# Side-chain substitutions in a minibinder against a ribonuclease P protein

The target was the protein component of ribonuclease P, the enzyme that matures the 5′ ends of transfer RNAs, from a bacterium of the candidate phyla.

Target sequence: MSFKKKPPTSPDVNRAIKRGVKHGNNCFAVFAVPCSDTNSLKPRLFTATISKKFIKKSVDRNLLKRRVRGIFAKNSALFEGKDVVVMARSGSSGLKTFKETEETLLSLFKLYGKTK

Starting sequence of the helical, 94-residue binder: TKKEKENEEEIYEDALAIYDYLKGDDDDDGEDNAVEVIAAFLAKMDVDDATAEKILSRMSRDTGLSPSSVQSIIKLYKDFKSDNKKKKKKKKKK

This is the structural model for those sequences.
Amino acid sequence: MSFKKKPPTSPDVNRAIKRGVKHGNNCFAVFAVPCSDTNSLKPRLFTATISKKFIKKSVDRNLLKRRVRGIFAKNSALFEGKDVVVMARSGSSGLKTFKETEETLLSLFKLYGKTK
Amino acid sequence: TKKEKENEEEIYEDALAIYDYLKGDDDDDGEDNAVEVIAAFLAKMDVDDATAEKILSRMSRDTGLSPSSVQSIIKLYKDFKSDNKKKKKKKKKK
């Protein structure tokens, strides 16, 4: 019997928000919670919807989502066995480059590695 | 004070993002799903009642969040805050 990972659902996102460790800055809020599937060590990213109130154009929202996914993939070792939610805040509309986005998001991701 | 205003704005923006995500593309009563999560989030952030009401009034003005949903969130938020206080008292009294 093959194991199949389910796509992100509302209950998994709700659990990360309700029980997860939150860190935020003016561009992002990040929530991380241990995976409900204790057999999985793979981190899962649940990218939250970027509000149209913050970023009006869908092409810009999709670009930010793609950058967030790439940055998470490069740093996924910080989140082994975790379900992670990233939500954009109003400041994210000012992120012009991949490097700016990366620096801003890493300032939050590093906090999860320091809780030893 | 100024630090409390900055924290309130961050809490408002996170609540708005939660609402937009849970209400999002789903016309299947997504607002009801958002009610519980927003109430739990506000209680987790330990905002006082006046701040919570201000945030929710702003959300209702800025979005389509209904007055009945605002009332439901306030009721659940107070319940969740009461539960959190009981947990703190248990820890301190042990």
């Amino acid at each position: 019997m093959s194991f199949k990972k389910k796509p992100p659902t509302s209950p998994d996102v709700n659990r990360a928000i309700k029980r997860g460790v939150k860190h935020g800055n003016n561009c992002f809020a990040v929530f991380a919670v241990p995976c409900s599937d204790t057999n999985s060590l793979k981190p899962r990213l649940f990218t939250a919807t970027i509000s149209k109130k913050f970023i009006k154009k869908s092409v810009d929202r999709n670009l930010l989502k793609r950058r967030v996914r790439g940055i998470f993939a490069k740093n996924s070792a910080l989140f082994e066995g975790k379900d992670v939610v990233v939500m954009a805040r109003s400041g994210s509309s000012g992120l012009k480059t991949f490097k700016e986005t990366e620096e801003t998001l890493l300032s939050l991701f590093k906090l999860y590695g320091k809780t030893k | 004070t100024k630090k409390e205003k900055e924290n309130e704005e961050e809490i408002y923006e996170d609540a708005l993002a939660i609402y937009d995500y849970l209400k999002g593309d789903d016309d299947d009563d997504g607002e009801d799903n958002a009610v519980e999560v927003i109430a739990a989030f506000l209680a987790k952030m330990d905002v006082d009642d006046a701040t919570a009401e201000k945030i929710l009034s702003r959300m209702s003005r800025d979005t389509g969040l209904s007055p009945s949903s605002v009332q439901s969130i306030i009721k659940l938020y107070k319940d969740f805050k009461s539960d959190n206080k009981k947990k703190k008292k248990k820890k301190k009294k042990k």

The target site comprised a helix bearing Val13, Asn14, Ile17 and Lys18, strands bearing Lys22, Phe31 and Met87, and nearby residues including Ser51, Lys53, Phe54 and Arg89. All structures and binding effects described here were computed, and none was measured. Substituted residues always belong to the binder.

## 1. Tyr12 to Phe and Leu22 to Phe

In the first helix, Tyr12 only grazed target Lys53, and Leu22 grazed target Ser10. The variant was predicted to bind on par with the starting design, which was retained. Neither phenylalanine made a steady target contact, suggesting that both positions were peripheral.

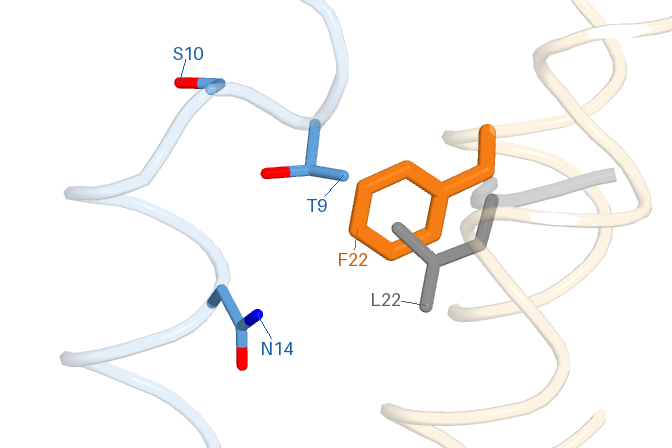
Leu22 to Phe near target Thr9, Ser10 and Asn14, with the old side chain gray, the new one orange and target residues blue. In every panel, a dashed line is a polar contact in that particular model; only those that persist from model to model count as bonds in the text.

## 2. Ala40 to Arg

Ala40, in the second helix, packed against target Lys18. After the substitution, the binder was predicted to lose affinity, and the change was dropped. No reliable pose emerged, so its contacts were unknown, although repulsion between arginine and lysine was a plausible cause.

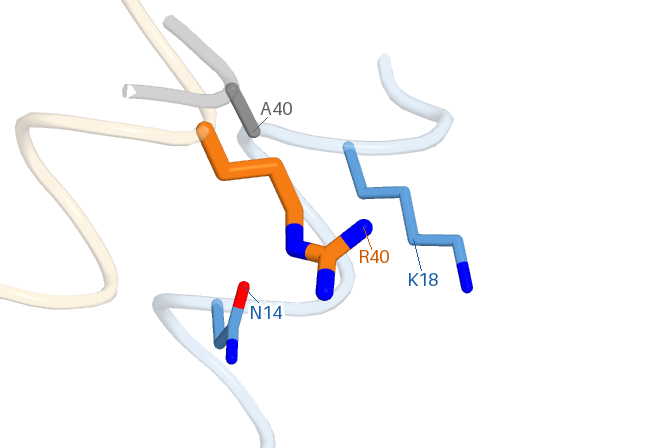
Ala40 to Arg near target Asn14 and Lys18.

## 3. Ala40 to Glu

The same alanine beside target Lys18 was next replaced with an acid. This variant was expected to keep the starting affinity and was not adopted. Glu40 packed against Lys18 and formed a salt bridge with it. The position evidently had room for a longer side chain, but the exposed charge pair may have barely repaid the cost of shedding water.

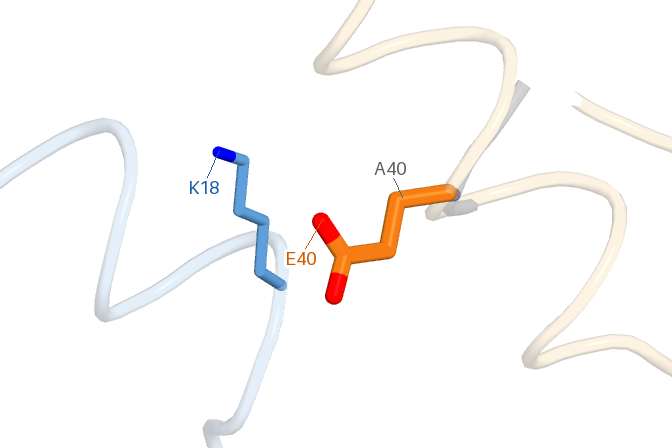
Ala40 to Glu beside target Lys18.

## 4. Asp25 to Gln

Asp25, in the first helix, had no steady contact with the target. The glutamine variant was predicted to bind better and became the best design so far. Gln25 made no steady contact either, leaving the gain unexplained at the interface, though glutamine generally suits helices better than aspartate.

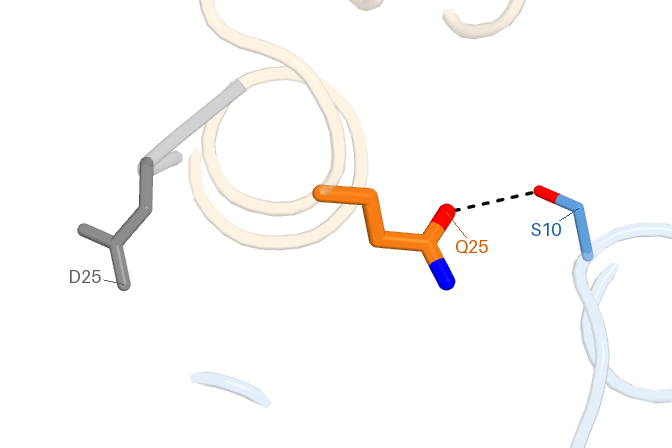
Asp25 to Gln near target Ser10, with the old binder overlaid on the new pose.

## 5. Ala17 to Asn

Ala17, in the first helix, rested against target Met87. Modelling indicated that asparagine strengthened the interface, and it was carried forward. Asn17 kept the Met87 contact, added packing against target Phe54, and hydrogen-bonded to the backbone of target Ser51 and Ala88. Its amide, which can both donate and accept hydrogen bonds, probably satisfied backbone groups that a methyl group could not.

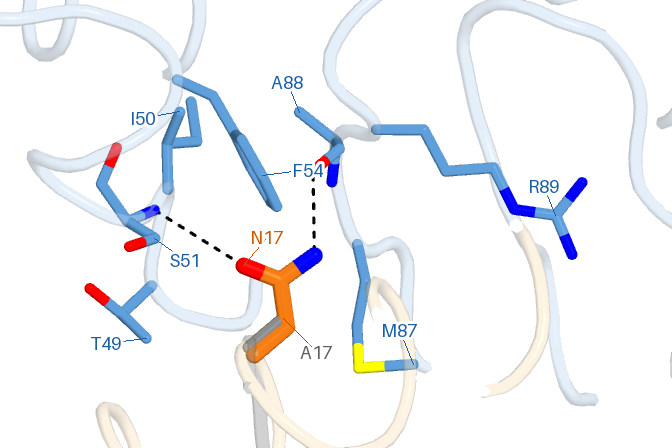
Ala17 to Asn among target Thr49, Ile50, Ser51, Phe54, Met87, Ala88 and Arg89.

## 6. Lys2 to Asn, Asn7 to Glu and Glu13 to Asp

Of these first-helix residues, only Glu13 engaged the target, packing against Phe54 and Ser90 and hydrogen-bonding to the side chain and backbone of Ser90. Relative to the best design so far, predicted affinity was lowered, and the set was discarded. Asp13 kept both hydrogen bonds and the Phe54 contact but packed against target Arg89 instead of Ser90, while Asn2 and Glu7 made no steady contacts. The shorter acid may have fitted less well, but its effect was not isolated.

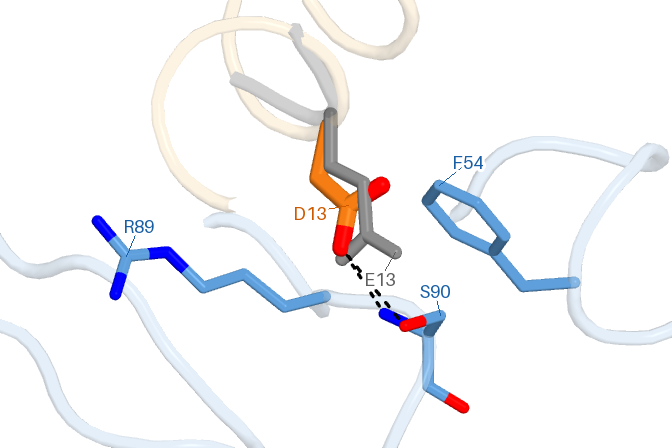
Glu13 to Asp beside target Phe54, Arg89 and Ser90.

## 7. Phe41 to Tyr and Lys44 to Arg

In the second helix, Phe41 packed against target Ile17, Lys22 and Phe31, and Lys44 hydrogen-bonded to the backbone of target Gly20. Predicted binding was level with the best design so far, which stood. Tyr41 kept the same partners, and Arg44 bonded to the backbone of both Ile17 and Gly20, although binder Asp14 lost its salt bridge with Lys22. Both substitutions preserved the original chemistry, which probably explained their tolerance.

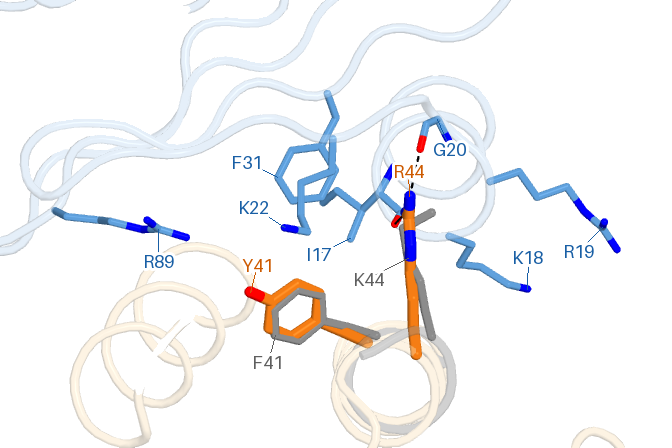
Lys44 to Arg and Phe41 to Tyr near target Ile17, Lys18, Gly20, Lys22 and Phe31.

## 8. Ile18 to Leu

Ile18, in the first helix, packed against target Ile17 and Met87. With leucine, the binder showed a computed loss in affinity, so isoleucine was kept. Leu18 touched Met87 but not Ile17. Neighbouring contacts also shifted: some formed with target Thr49, while the hydrogen bond from binder Asp20 to target Ser51 was among those lost. Since the two residues are isomers, this hydrophobic patch seemed sensitive to branching.

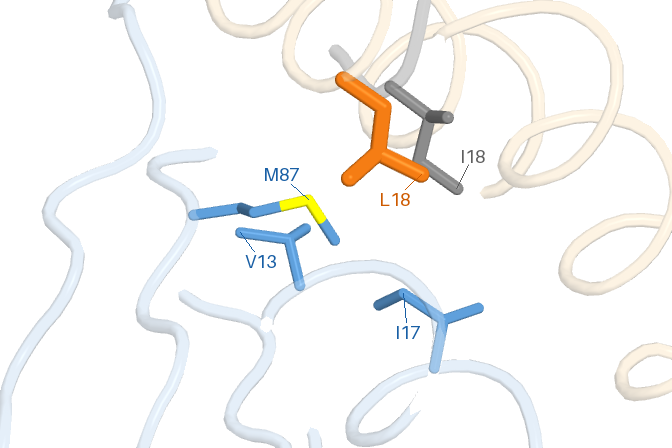
Ile18 to Leu near target Val13, Ile17 and Met87.

## 9. Lys3 to Leu and Leu16 to Val

In the first helix, Lys3 had no steady target contact, whereas Leu16 packed against target Lys53 and Phe54. The variant was expected to gain affinity and became the best design so far. Val16 retained only Phe54, and Leu3 made no steady contact. A compact side chain may have suited Phe54, but the contacts did not explain the gain, and neither substitution could be credited alone.

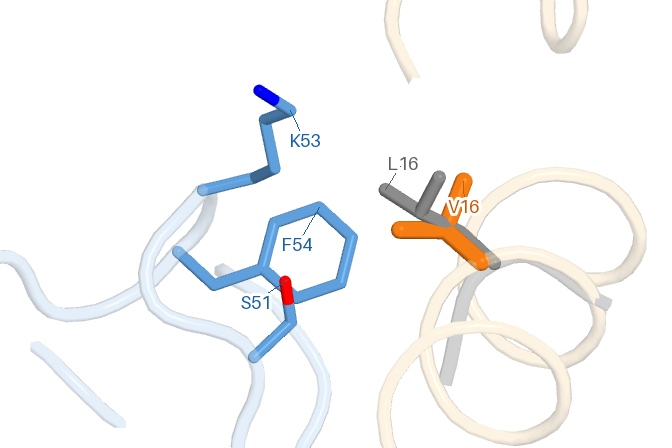
Leu16 to Val near target Ser51, Lys53 and Phe54.

## 10. Lys2 to Thr

Lys2, near the amino terminus, lay away from the target. The threonine variant was predicted to bind about as well and was not retained. Thr2 likewise formed no steady contact, consistent with a position outside the interface.

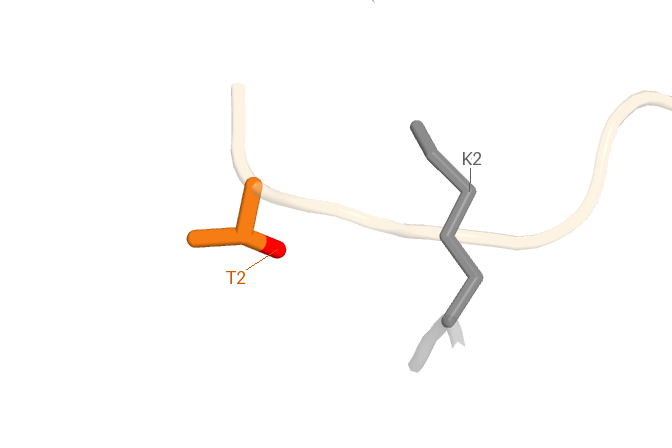
Lys2 to Thr, with the old binder overlaid on the new pose and no target residue close enough to draw.

## 11. Val37 to Leu

Val37, in the second helix, packed against target Asn14 and Ile17. In the model, leucine left the strength of the interface intact, and valine was kept. Leu37 preserved both contacts and also reached target Lys18, suggesting that the extra bulk fitted but added little.

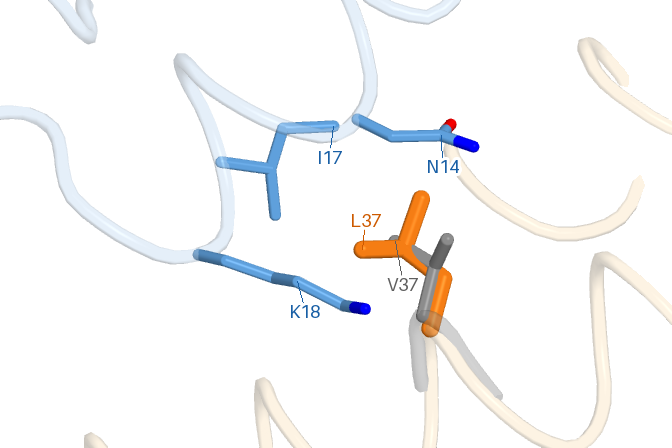
Val37 to Leu beside target Asn14, Ile17 and Lys18.

## 12. Ala40 to Val and Asp62 to Gln

Ala40 lay against target Lys18, and Asp62, in the third helix, hydrogen-bonded through its backbone to target Lys53. Predicted affinity was neither raised nor lowered, and the pair was set aside. Val40 still packed against Lys18, while Gln62 packed against and hydrogen-bonded to Lys53. These flexible lysines could presumably accommodate either set of partners.

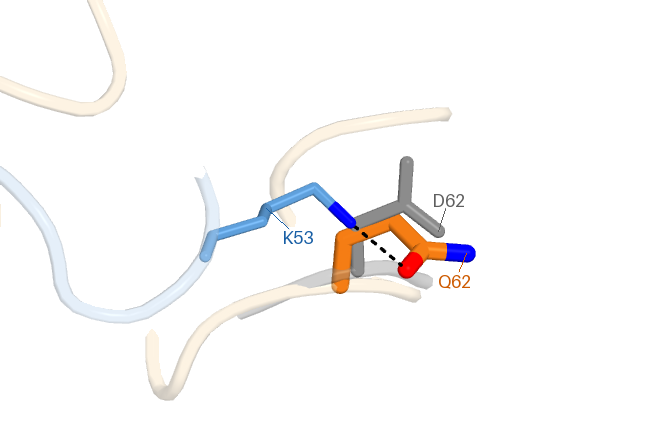
Asp62 to Gln beside target Lys53.

## 13. Glu36 to Met

Glu36, in the second helix, formed a salt bridge with target Lys18. The variant was predicted to be a looser binder than the best design so far and was discarded. Met36 merely brushed Lys18, so the likely cause was a lost charge pair with little packing to replace it.

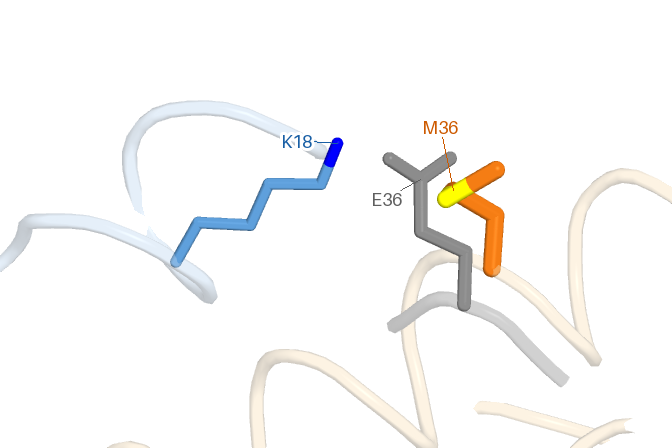
Glu36 to Met beside target Lys18.

## 14. Lys44 to Val

Lys44 reached from the second helix to the backbone of target Gly20. After the substitution, computed affinity fell, and lysine was retained. Val44 only grazed target Lys18, and binder Phe41 lost its contact with target Lys22. Unlike lysine and arginine, valine has no side-chain donor for the carbonyls at the end of the target helix, which probably accounted for the loss.

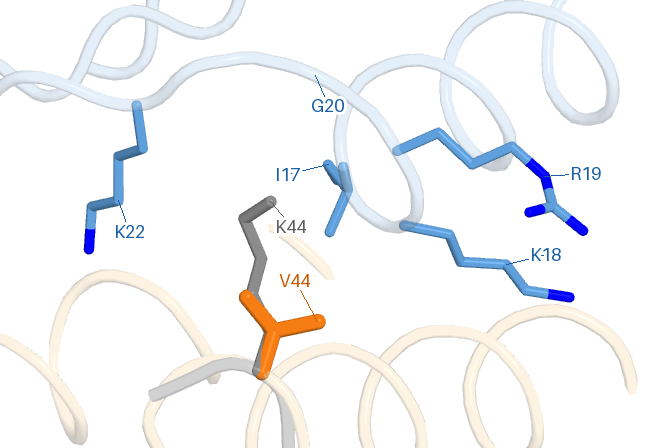
Lys44 to Val near target Ile17, Lys18, Arg19, Gly20 and Lys22.

## 15. Glu10 to Phe, Met45 to Glu and Phe80 to Asp

Glu10, in the first helix, packed against target Arg89 and formed a salt bridge with it. Met45, in the second, packed against target Lys22, and Phe80, in the fourth, had no steady target contact. The variant was expected to gain affinity and became the best design so far. Phe10 packed against target Asn26 and Arg89, Glu45 formed a salt bridge with Lys22, and Asp80 remained out of contact. An aromatic ring beside arginine and a new charge pair were both plausible contributors, but their effects were not separated.

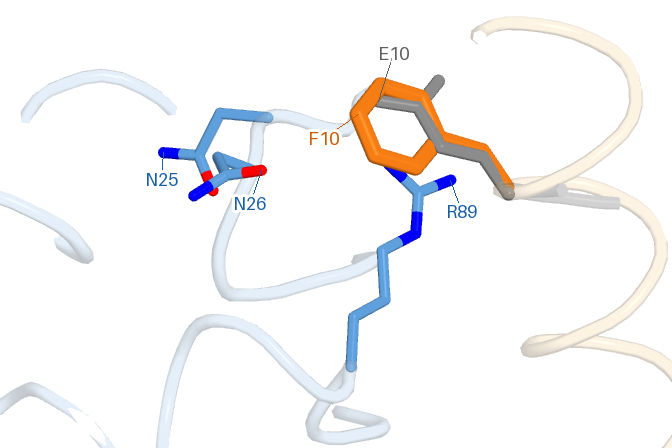
Glu10 to Phe near target Asn25, Asn26 and Arg89.

## 16. Asp20 to Ser, Glu36 to Asp and Val37 to Thr

Asp20, in the first helix, hydrogen-bonded to target Ser51. Glu36 paired with target Lys18, and Val37 packed against target Asn14, Ile17 and Lys18. The variant was predicted to bind worse and was not adopted. Ser20 and Asp36 preserved the hydrogen bond and salt bridge, but Thr37 touched only Ile17. Reduced nonpolar packing was a possible cause, although any of the substitutions could have contributed.

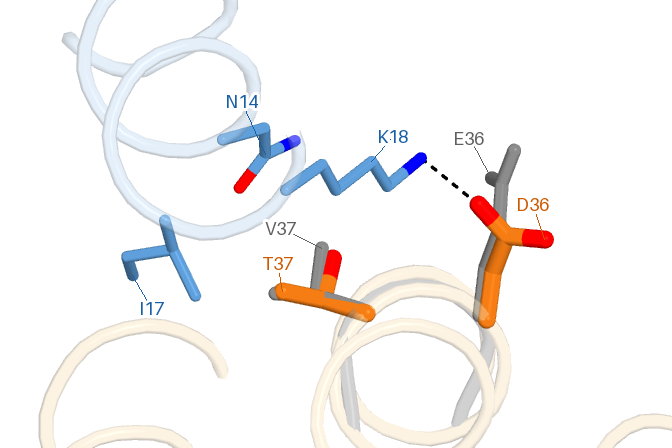
Val37 to Thr and Glu36 to Asp near target Asn14, Ile17 and Lys18.

## The best design and the preferences of the target

The best design came from trial 15 and carried Leu3, Phe10, Val16, Asn17, Gln25, Glu45 and Asp80. It was predicted to bind far better than the starting design, with a confidently modelled interface.

Final sequence: TKLEKENEEFIYEDAVNIYDYLKGQDDDDGEDNAVEVIAAFLAKEDVDDATAEKILSRMSRDTGLSPSSVQSIIKLYKDDKSDNKKKKKKKKKK

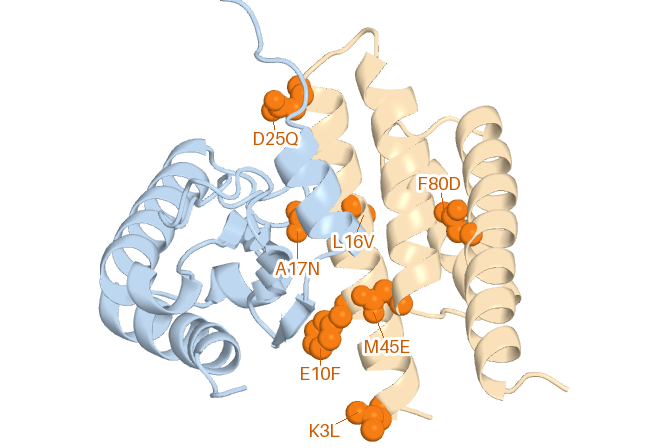
The final complex, with the target pale blue, the binder pale orange and side chains differing from the start as orange spheres.

The predictions favored a nonpolar centre supplied by the first two helices: isoleucine at binder position 18 against target Ile17 and Met87, an aromatic ring at 41 against Ile17 and Phe31, and valine or leucine at 37. They also favored hydrogen bonds to the target backbone, from asparagine at 17 and a long donor, lysine or arginine, at 44.

Around this centre, the preferred design placed acids opposite basic target residues: Glu36 at Lys18, Glu45 at Lys22, and Asp14 at Lys22 and Arg89. Binder Glu13 and Asp20 bonded to target Ser90 and Ser51. Support for Phe10, Val16 and Glu45 came only from combined substitutions, and Gln25 helped without steady contact.

The predictions argued against arginine at 40, leucine at 18, and nonpolar replacements for Glu36 or Lys44. Sets that shortened the acids at 13 or 36 also fared worse, with the cause unresolved. Extra contacts alone, as with Glu40 or Leu37, brought no predicted gain in affinity.